# Designing an antibody Fv against a Cardiobacterium plasmid stabilisation system protein

The starting design is an antibody Fv that sits on a mostly helical face of this protein.

Target: MYRIRWRNLATAALEDIAAYIAEDNYYAAMRMVGKIRSATDNMIAFMPWMFPADDNRPDLRICTLARPYLIYYRILEDEYTVEIIDIIHAARGSKR

Starting design: VH: EVQLQQSGAELVKPGASVKLSCTASGFISRLSEAHWVKQRPEQGLEWIGRISIKKGNTKYDPKFQGKATITADTSSNTAYLQLSSLTSEDTAVYYCARIFSMSYWGQGTTLTVSS VL: DIVLTQSQKFMSTSVGDRVSVTCKASQNVNYFLAWYQQKPGQSPKALIYSAFLRASGVPDRFTGSGSGTDFTLTISNVQSEDLAEYFCQQHYEFPFTFGGGTKLEIK

The two are predicted to dock like this:
Amino acid sequence: MYRIRWRNLATAALEDIAAYIAEDNYYAAMRMVGKIRSATDNMIAFMPWMFPADDNRPDLRICTLARPYLIYYRILEDEYTVEIIDIIHAARGSKR
Amino acid sequence: EVQLQQSGAELVKPGASVKLSCTASGFISRLSEAHWVKQRPEQGLEWIGRISIKKGNTKYDPKFQGKATITADTSSNTAYLQLSSLTSEDTAVYYCARIFSMSYWGQGTTLTVSS
Amino acid sequence: DIVLTQSQKFMSTSVGDRVSVTCKASQNVNYFLAWYQQKPGQSPKALIYSAFLRASGVPDRFTGSGSGTDFTLTISNVQSEDLAEYFCQQHYEFPFTFGGGTKLEIK
């Protein structure tokens, strides 16, 4: 399986998502972090080619397993590594 | 960049109360949680509790129920830790840490309780 | 309360070495384990949260691994400024708890 590497932007995004949810429900924040981590560690790491490329950034792929959040990543074949680039709420990603 | 400034060192007598503060500056609107941590040299790090700055919701370690009161002022981005009925066991360095992951730590406030 | 055990209280290493600090939780904490570094006379500094995620500004030579009950902080290519105490902390459930610490000495 591929090694997973998190870019600083993606790490910051995950932290911001958790903090936002935790204002209302701390355990819901934990569940969302777990859902995102499961998508990266249990799906993307094993089958990184299964998710479609982004129309606007064809070098990036979009994992949709942690709705409402989109996980943007790229595959570094030479390093056998998947790089997690960003995590964006689906509603804000489409408008930006 | 985010900076956390804690109030200065305190020397107090047993039985008194003290209120420590932790003020954030910089882009702080997303730094919504404040946690308080006690450190004594031989007893390590102890989590006291946390507050949501925006909502005011608190959680405490049961050991600190009745000892500690955590409050916040959203307009100044300041969290407070009040410790009551001070004893020598309250002599410690007290840290604030902000955000869900406790990624930002203040410099610490030394509290000395001495008769 | 979830007890975190760092069985190695002291470790000694040399610049350029690879060292691993371990942390064992008394019950399953999923991925919700953080690592902190505290240098003498300083406040703690976050290194890793959620077992693997490196905090902002932390060098790539610090890596976290594990899930469930067994966790490891690995420092590759140890530098002299890594002289510190290292603590694990679970953020799975309240009350949050810390490990007893591991002091790393650089020779």

Residues are numbered sequentially along each chain. All structures and binding outcomes here are computed predictions, not measurements.

The heavy chain meets an acidic stretch of the target. Heavy-chain R30 and K55 form salt bridges with D16 and D24, S32 and S52 hydrogen-bond to E23, and S101 and S103 to E15. Heavy-chain F100 lies against target A18, Y26 and M30. The light chain contributes mainly aromatic packing, around target Y26, M30, V33 and R37.

Each trial is compared with the parent, the best design so far.

## Trial 1: heavy-chain S32->P and K54->R, light-chain H91->N

Predicted affinity falls, and the variant has no reliable pose. In the parent, S32 hydrogen-bonds to target E23, K54 grazes it, and H91 makes a backbone hydrogen bond with target Y26. Proline cannot donate a hydrogen bond, which may contribute.

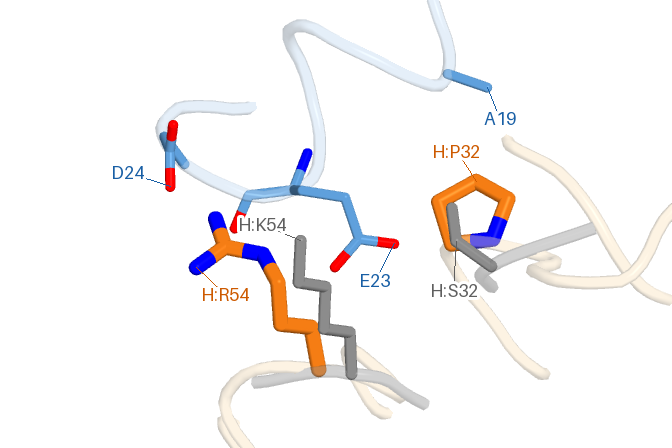
Heavy-chain S32->P and K54->R overlaid on the parent's pose near target A19, E23 and D24, with old side chains gray, new ones orange and target residues blue. Here and below, any dashes link polar atoms that lie close in one sampled model; only those that persist from model to model count as bonds in the text.

## Trial 2: heavy-chain S101->Y, light-chain Y31->R and L53->V

This variant is predicted to bind more weakly, with its placement uncertain. The substitutions replace a serine bonded to target E15 and residues that pack against target R37 and W6. An arginine beside R37 could be repelled.

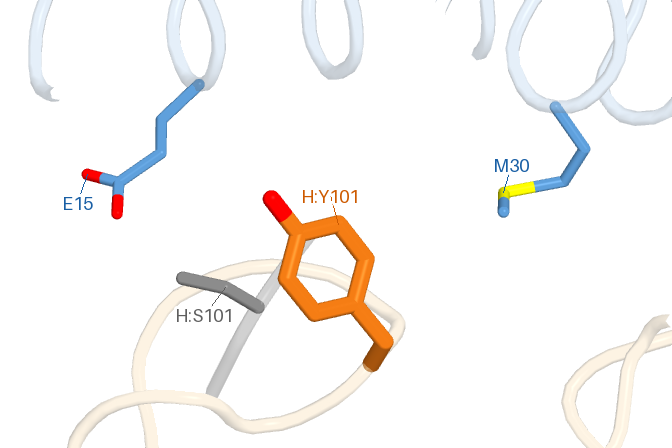
Heavy-chain S101->Y with target E15 and M30.

## Trial 3: heavy-chain S52->K and S101->K, light-chain Y49->K

The lysines bring a predicted loss and no dependable pose. They replace serines bonded to target E23 and E15 and a tyrosine resting on target T11. Adding positive charge near an acidic surface is apparently not enough.

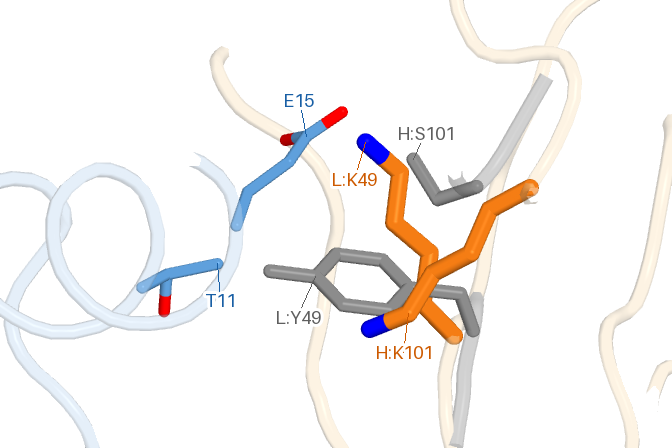
Light-chain Y49->K and heavy-chain S101->K overlaid on the parent's pose, with target T11 and E15.

## Trial 4: heavy-chain R30->K, light-chain Y31->F and F94->L

These conservative substitutions are predicted to be deleterious. In the parent, R30 pairs with target D16, while Y31 and F94 lie against target R37 and Y26. The variant's pose is too uncertain to show which change matters.

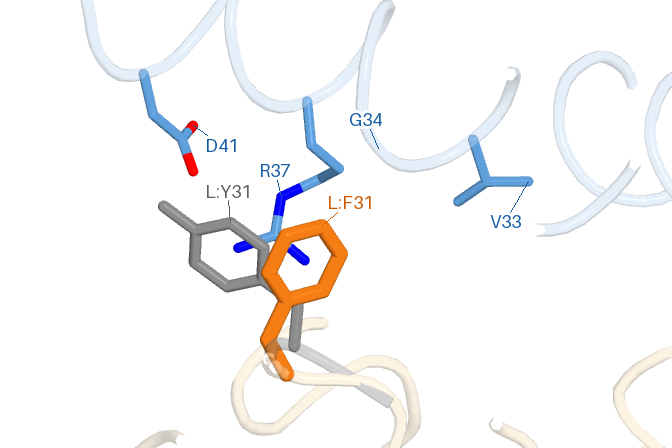
Light-chain Y31->F with target V33, G34, R37 and D41.

## Trial 5: heavy-chain S29->Y and E33->I, light-chain Y92->F

Predicted affinity rises. E33 only brushed target A22 and Y26, whereas I33 packs against target E23. Removing a negative charge beside that glutamate plausibly helps. F92 settles onto target M30, which the tyrosine hardly reached, and position 29 makes no lasting contact with either side chain.

Elsewhere, heavy-chain S52 gains packing with E23, and light-chain Y31 bonds to the backbone of target G34. All three substitutions enter the parent.

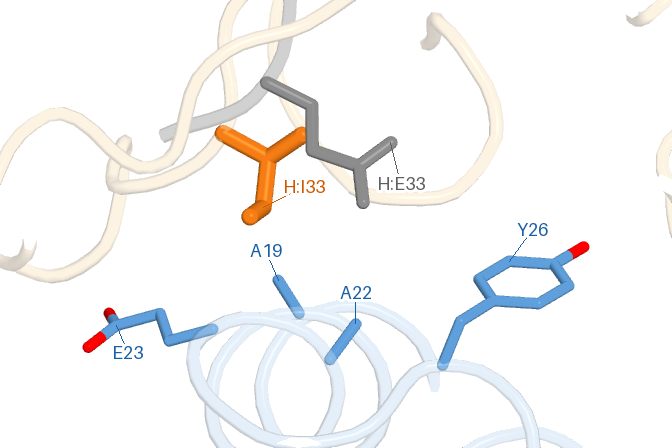
Heavy-chain E33->I with target A19, A22, E23 and Y26.

## Trial 6: heavy-chain S32->R and S101->I, light-chain F96->S

The combination is predicted to be damaging, and its pose is unresolved. It replaces the serines bonded to target E23 and E15 and removes a ring from beside target Y26. Isoleucine has no hydroxyl to offer E15, and serine offers Y26 little surface.

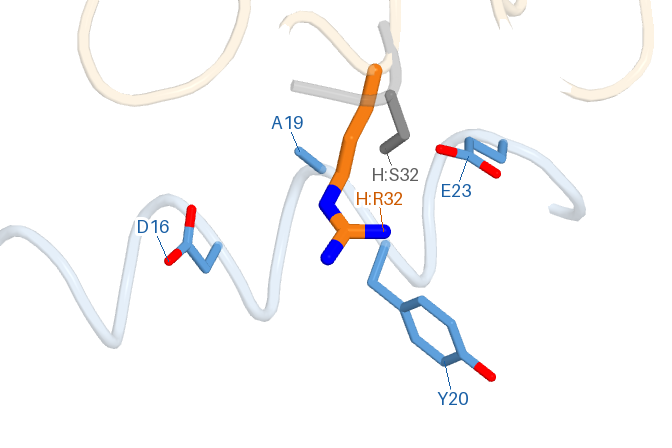
Heavy-chain S32->R with target D16, A19, Y20 and E23.

## Trial 7: heavy-chain S32->R and S103->L, light-chain Y49->I

The result is a predicted gain. R32 replaces serine's hydrogen bond to target E23 with a salt bridge and also packs along target A19 and Y20. L103 gives up a hydrogen bond to target E15 and only skims it. I49 loses tyrosine's bond to the backbone of target T11 but packs against both T11 and E15. Light-chain Y31 loses its bond to G34.

All three are kept. Since trial 6 also contained R32, its predicted loss probably involved heavy-chain I101 or light-chain S96.

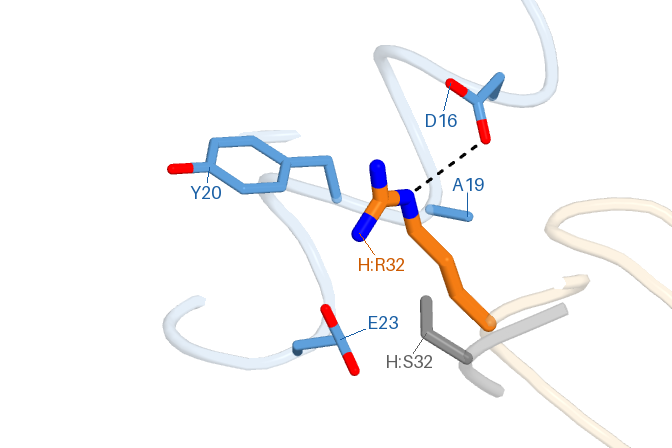
Heavy-chain S32->R with target D16, A19, Y20 and E23.

## Trial 8: heavy-chain I53->T and F100->A, light-chain F96->L

Predicted affinity falls sharply, and no trustworthy pose emerges. The parent's I53 has no stable target contact, but F100 spans target A18, A19, A22, Y26 and A29, and F96 also meets Y26. Small alanines leave room for a ring, so shrinking F100 probably leaves a gap.

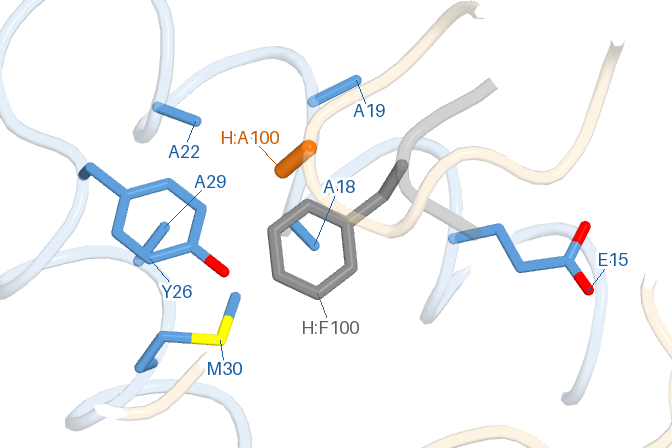
Heavy-chain F100->A with target E15, A18, A19, A22, Y26, A29 and M30.

## Trial 9: light-chain F32->W and S50->N

This pair is predicted to be beneficial. W32 covers target M30 and V33 as phenylalanine did, and N50 retains the backbone hydrogen bond with target R37. Light-chain I49 loses contact with T11. The larger ring may cover the hydrophobic patch better, though the contacts give no clear explanation. Both substitutions carry forward.

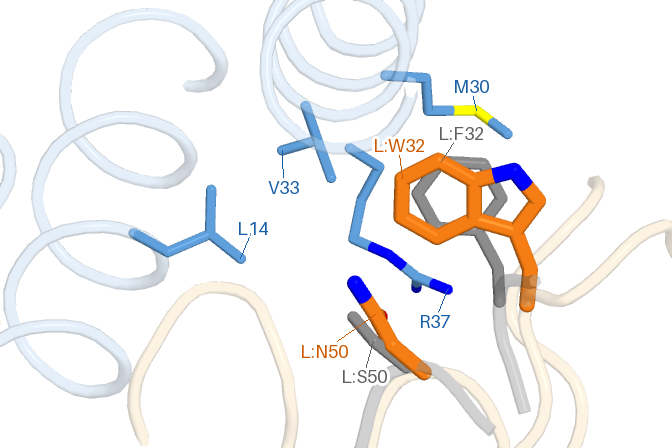
Light-chain F32->W and S50->N with target L14, M30, V33 and R37.

## Trial 10: heavy-chain F100->E, light-chain W32->N

A large predicted loss follows. E100 retains target Y26 but loses the alanines, while N32 leaves target V33 and scarcely reaches M30. Light-chain F92 also loses M30, and hydrogen bonds to target E23 and Y26 disappear. Smaller polar side chains seem poorly suited to these nonpolar surfaces.

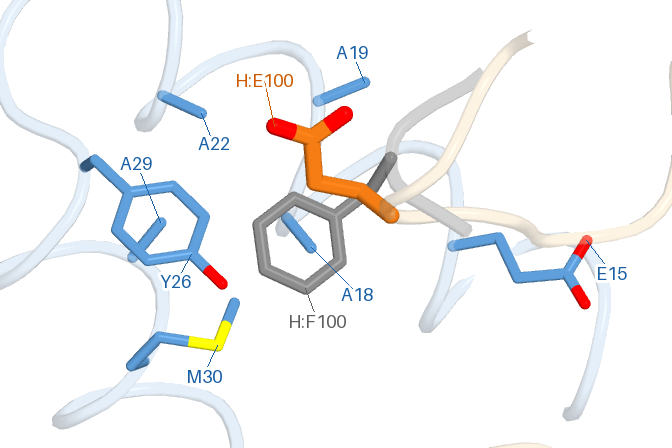
Heavy-chain F100->E with target E15, A18, A19, A22, Y26, A29 and M30.

## Trial 11: heavy-chain R32->W and L103->Y

The variant is predicted to bind more weakly. W32 packs against target E23 but lacks arginine's salt bridge and its reach to A19 and Y20. Y103 rests on target E15, as leucine does in the current parent, and light-chain H91 loses a hydrogen bond to Y26. The added aromatic bulk seems to offer nothing in return.

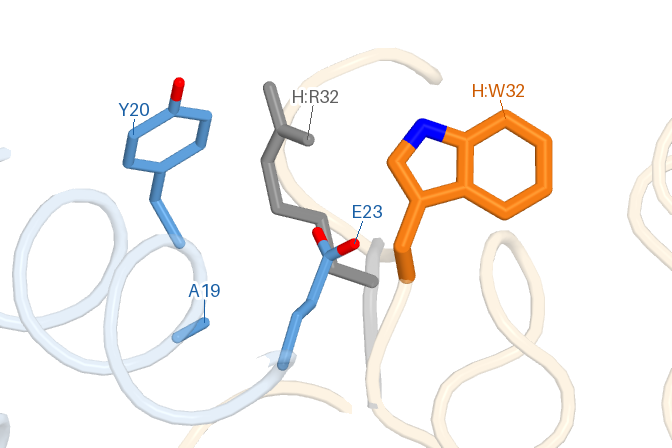
Heavy-chain R32->W with target A19, Y20 and E23.

## Trial 12: heavy-chain S101->H, light-chain Y31->W

Predicted affinity falls. H101 keeps serine's hydrogen bonds to target E15 and adds packing, while W31 extends from target R37 to V33 and G34. Heavy-chain S52 loses its bond to E23, but the contacts otherwise do little to explain the result. More contact does not guarantee tighter predicted binding.

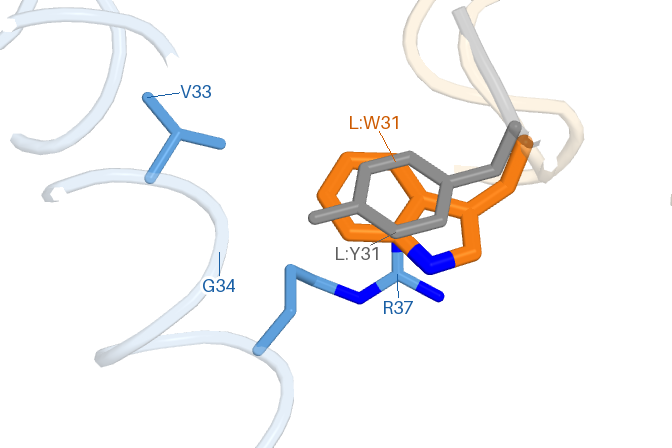
Light-chain Y31->W with target V33, G34 and R37.

## Trial 13: heavy-chain I99->L and L103->R, light-chain F92->L

Together these are predicted to be deleterious. L99 and L92 preserve packing on target E15 and M30, respectively. R103 loses leucine's packing on E15 and forms no salt bridge. Heavy-chain S52 and S101 and light-chain H91 all lose hydrogen bonds, suggesting a subtly disturbed fit.

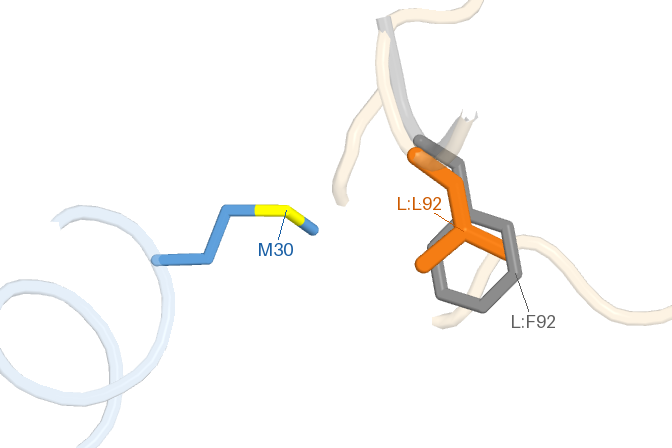
Light-chain F92->L with target M30.

## Trial 14: light-chain Y31->V, F52->Y and F94->L

The outcome is a predicted loss. V31 withdraws almost entirely from target R37, and L94 leaves target Y26. Y52 keeps R37 but trades target W6 for packing and a hydrogen bond with D41. Heavy-chain R32 gains a salt bridge to D16, while bonds to E23 and Y26 are lost. The missing aromatic packing may outweigh the new contacts.

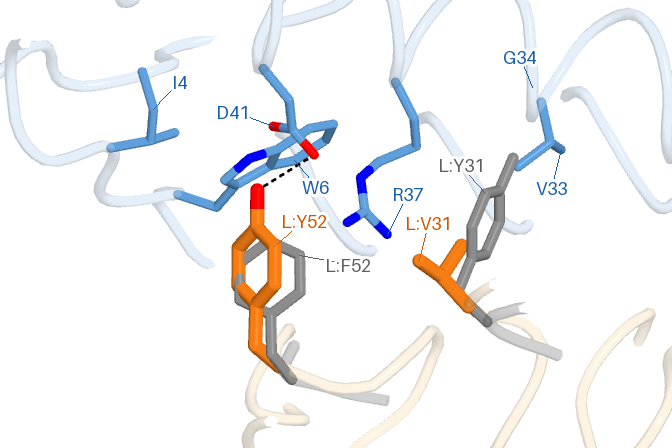
Light-chain F52->Y and Y31->V with target I4, W6, V33, G34, R37 and D41.

## Trial 15: heavy-chain R30->N and I33->R, light-chain H91->V

This set is predicted to be damaging. N30 cannot maintain the salt bridge to target D16. R33 exchanges packing on target A19 and E23 for a bond to the A22 backbone, and V91 keeps only the backbone bond with target Y26. Heavy-chain F100 also loses A29. The lost salt bridge and packing are plausible causes.

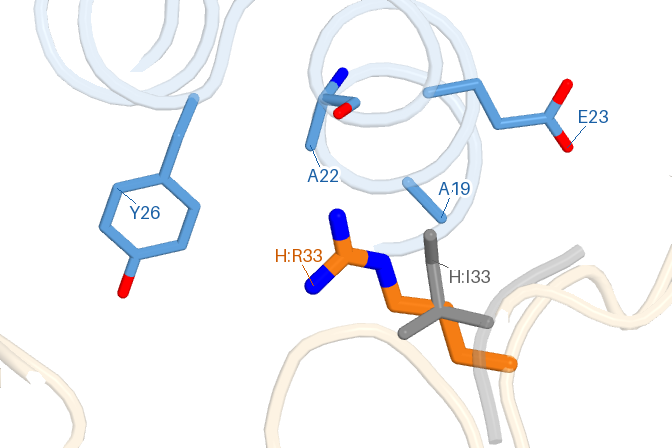
Heavy-chain I33->R with target A19, A22, E23 and Y26.

## Trial 16: heavy-chain I99->G, light-chain N50->S and H91->N

Predicted affinity rises. G99 gives up packing on target E15. The restored S50 keeps the backbone bond with target R37, and N91 keeps the one with Y26 while dropping histidine's additional hydrogen bond.

Contacts shift in the first heavy-chain loop: Y29 now packs on target D16 and Y20, and R30 on E15, while R32 loses A19, Y20 and its E23 salt bridge. Glycine may make room for this rearrangement, though no substitution is tested alone. All three are kept.

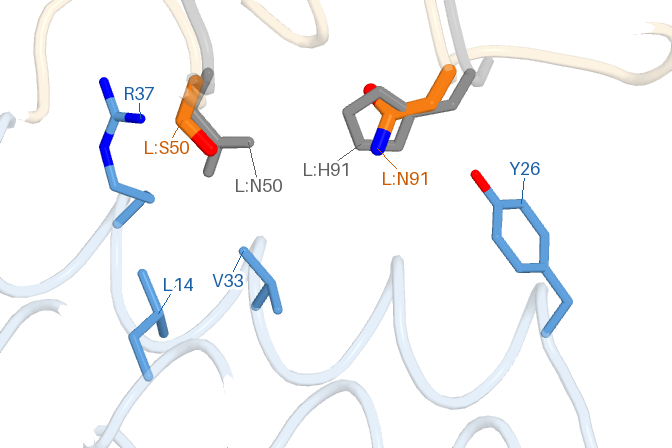
Light-chain H91->N and N50->S with target L14, Y26, V33 and R37.

## The final design

Trial 16 gives the best design overall, with a confidently modelled interface and far higher predicted affinity than the start. It carries heavy-chain S29->Y, S32->R, E33->I, I99->G and S103->L, and light-chain F32->W, Y49->I, H91->N and Y92->F.

Final design: VH: EVQLQQSGAELVKPGASVKLSCTASGFIYRLRIAHWVKQRPEQGLEWIGRISIKKGNTKYDPKFQGKATITADTSSNTAYLQLSSLTSEDTAVYYCARGFSMLYWGQGTTLTVSS VL: DIVLTQSQKFMSTSVGDRVSVTCKASQNVNYWLAWYQQKPGQSPKALIISAFLRASGVPDRFTGSGSGTDFTLTISNVQSEDLAEYFCQQNFEFPFTFGGGTKLEIK

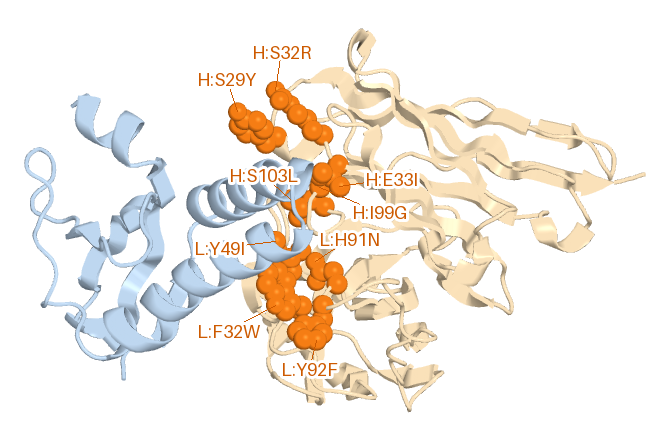
The final complex, with the target pale blue, the binder pale orange and side chains that differ from the start as orange spheres.

## What this target wants from a binder

The predictions favor aromatic cover for the target's nonpolar surface: heavy-chain F100 over the alanines and Y26, light-chain W32 and F92 at M30, and light-chain F94 and F96 at Y26. Light-chain Y31 and F52 supply rings beside target R37.

Along the acidic stretch, they favor a mixture of charge and packing. Heavy-chain R30 and K55 pair with target D16 and D24, while heavy-chain Y29 packs on D16 and Y20, and R32 and I33 on E23. At target E15, heavy-chain S101 provides hydrogen bonds, flanked by aliphatic heavy-chain L103 and light-chain I49.

Above all, the predictions argue against small or charged replacements for heavy-chain F100, which feature in both large predicted losses. Enlarging heavy-chain S101, replacing heavy-chain R30 or light-chain Y31, and shrinking light-chain W32, F94 or F96 also accompany predicted losses. Because substitutions always come in groups, these preferences remain inferences.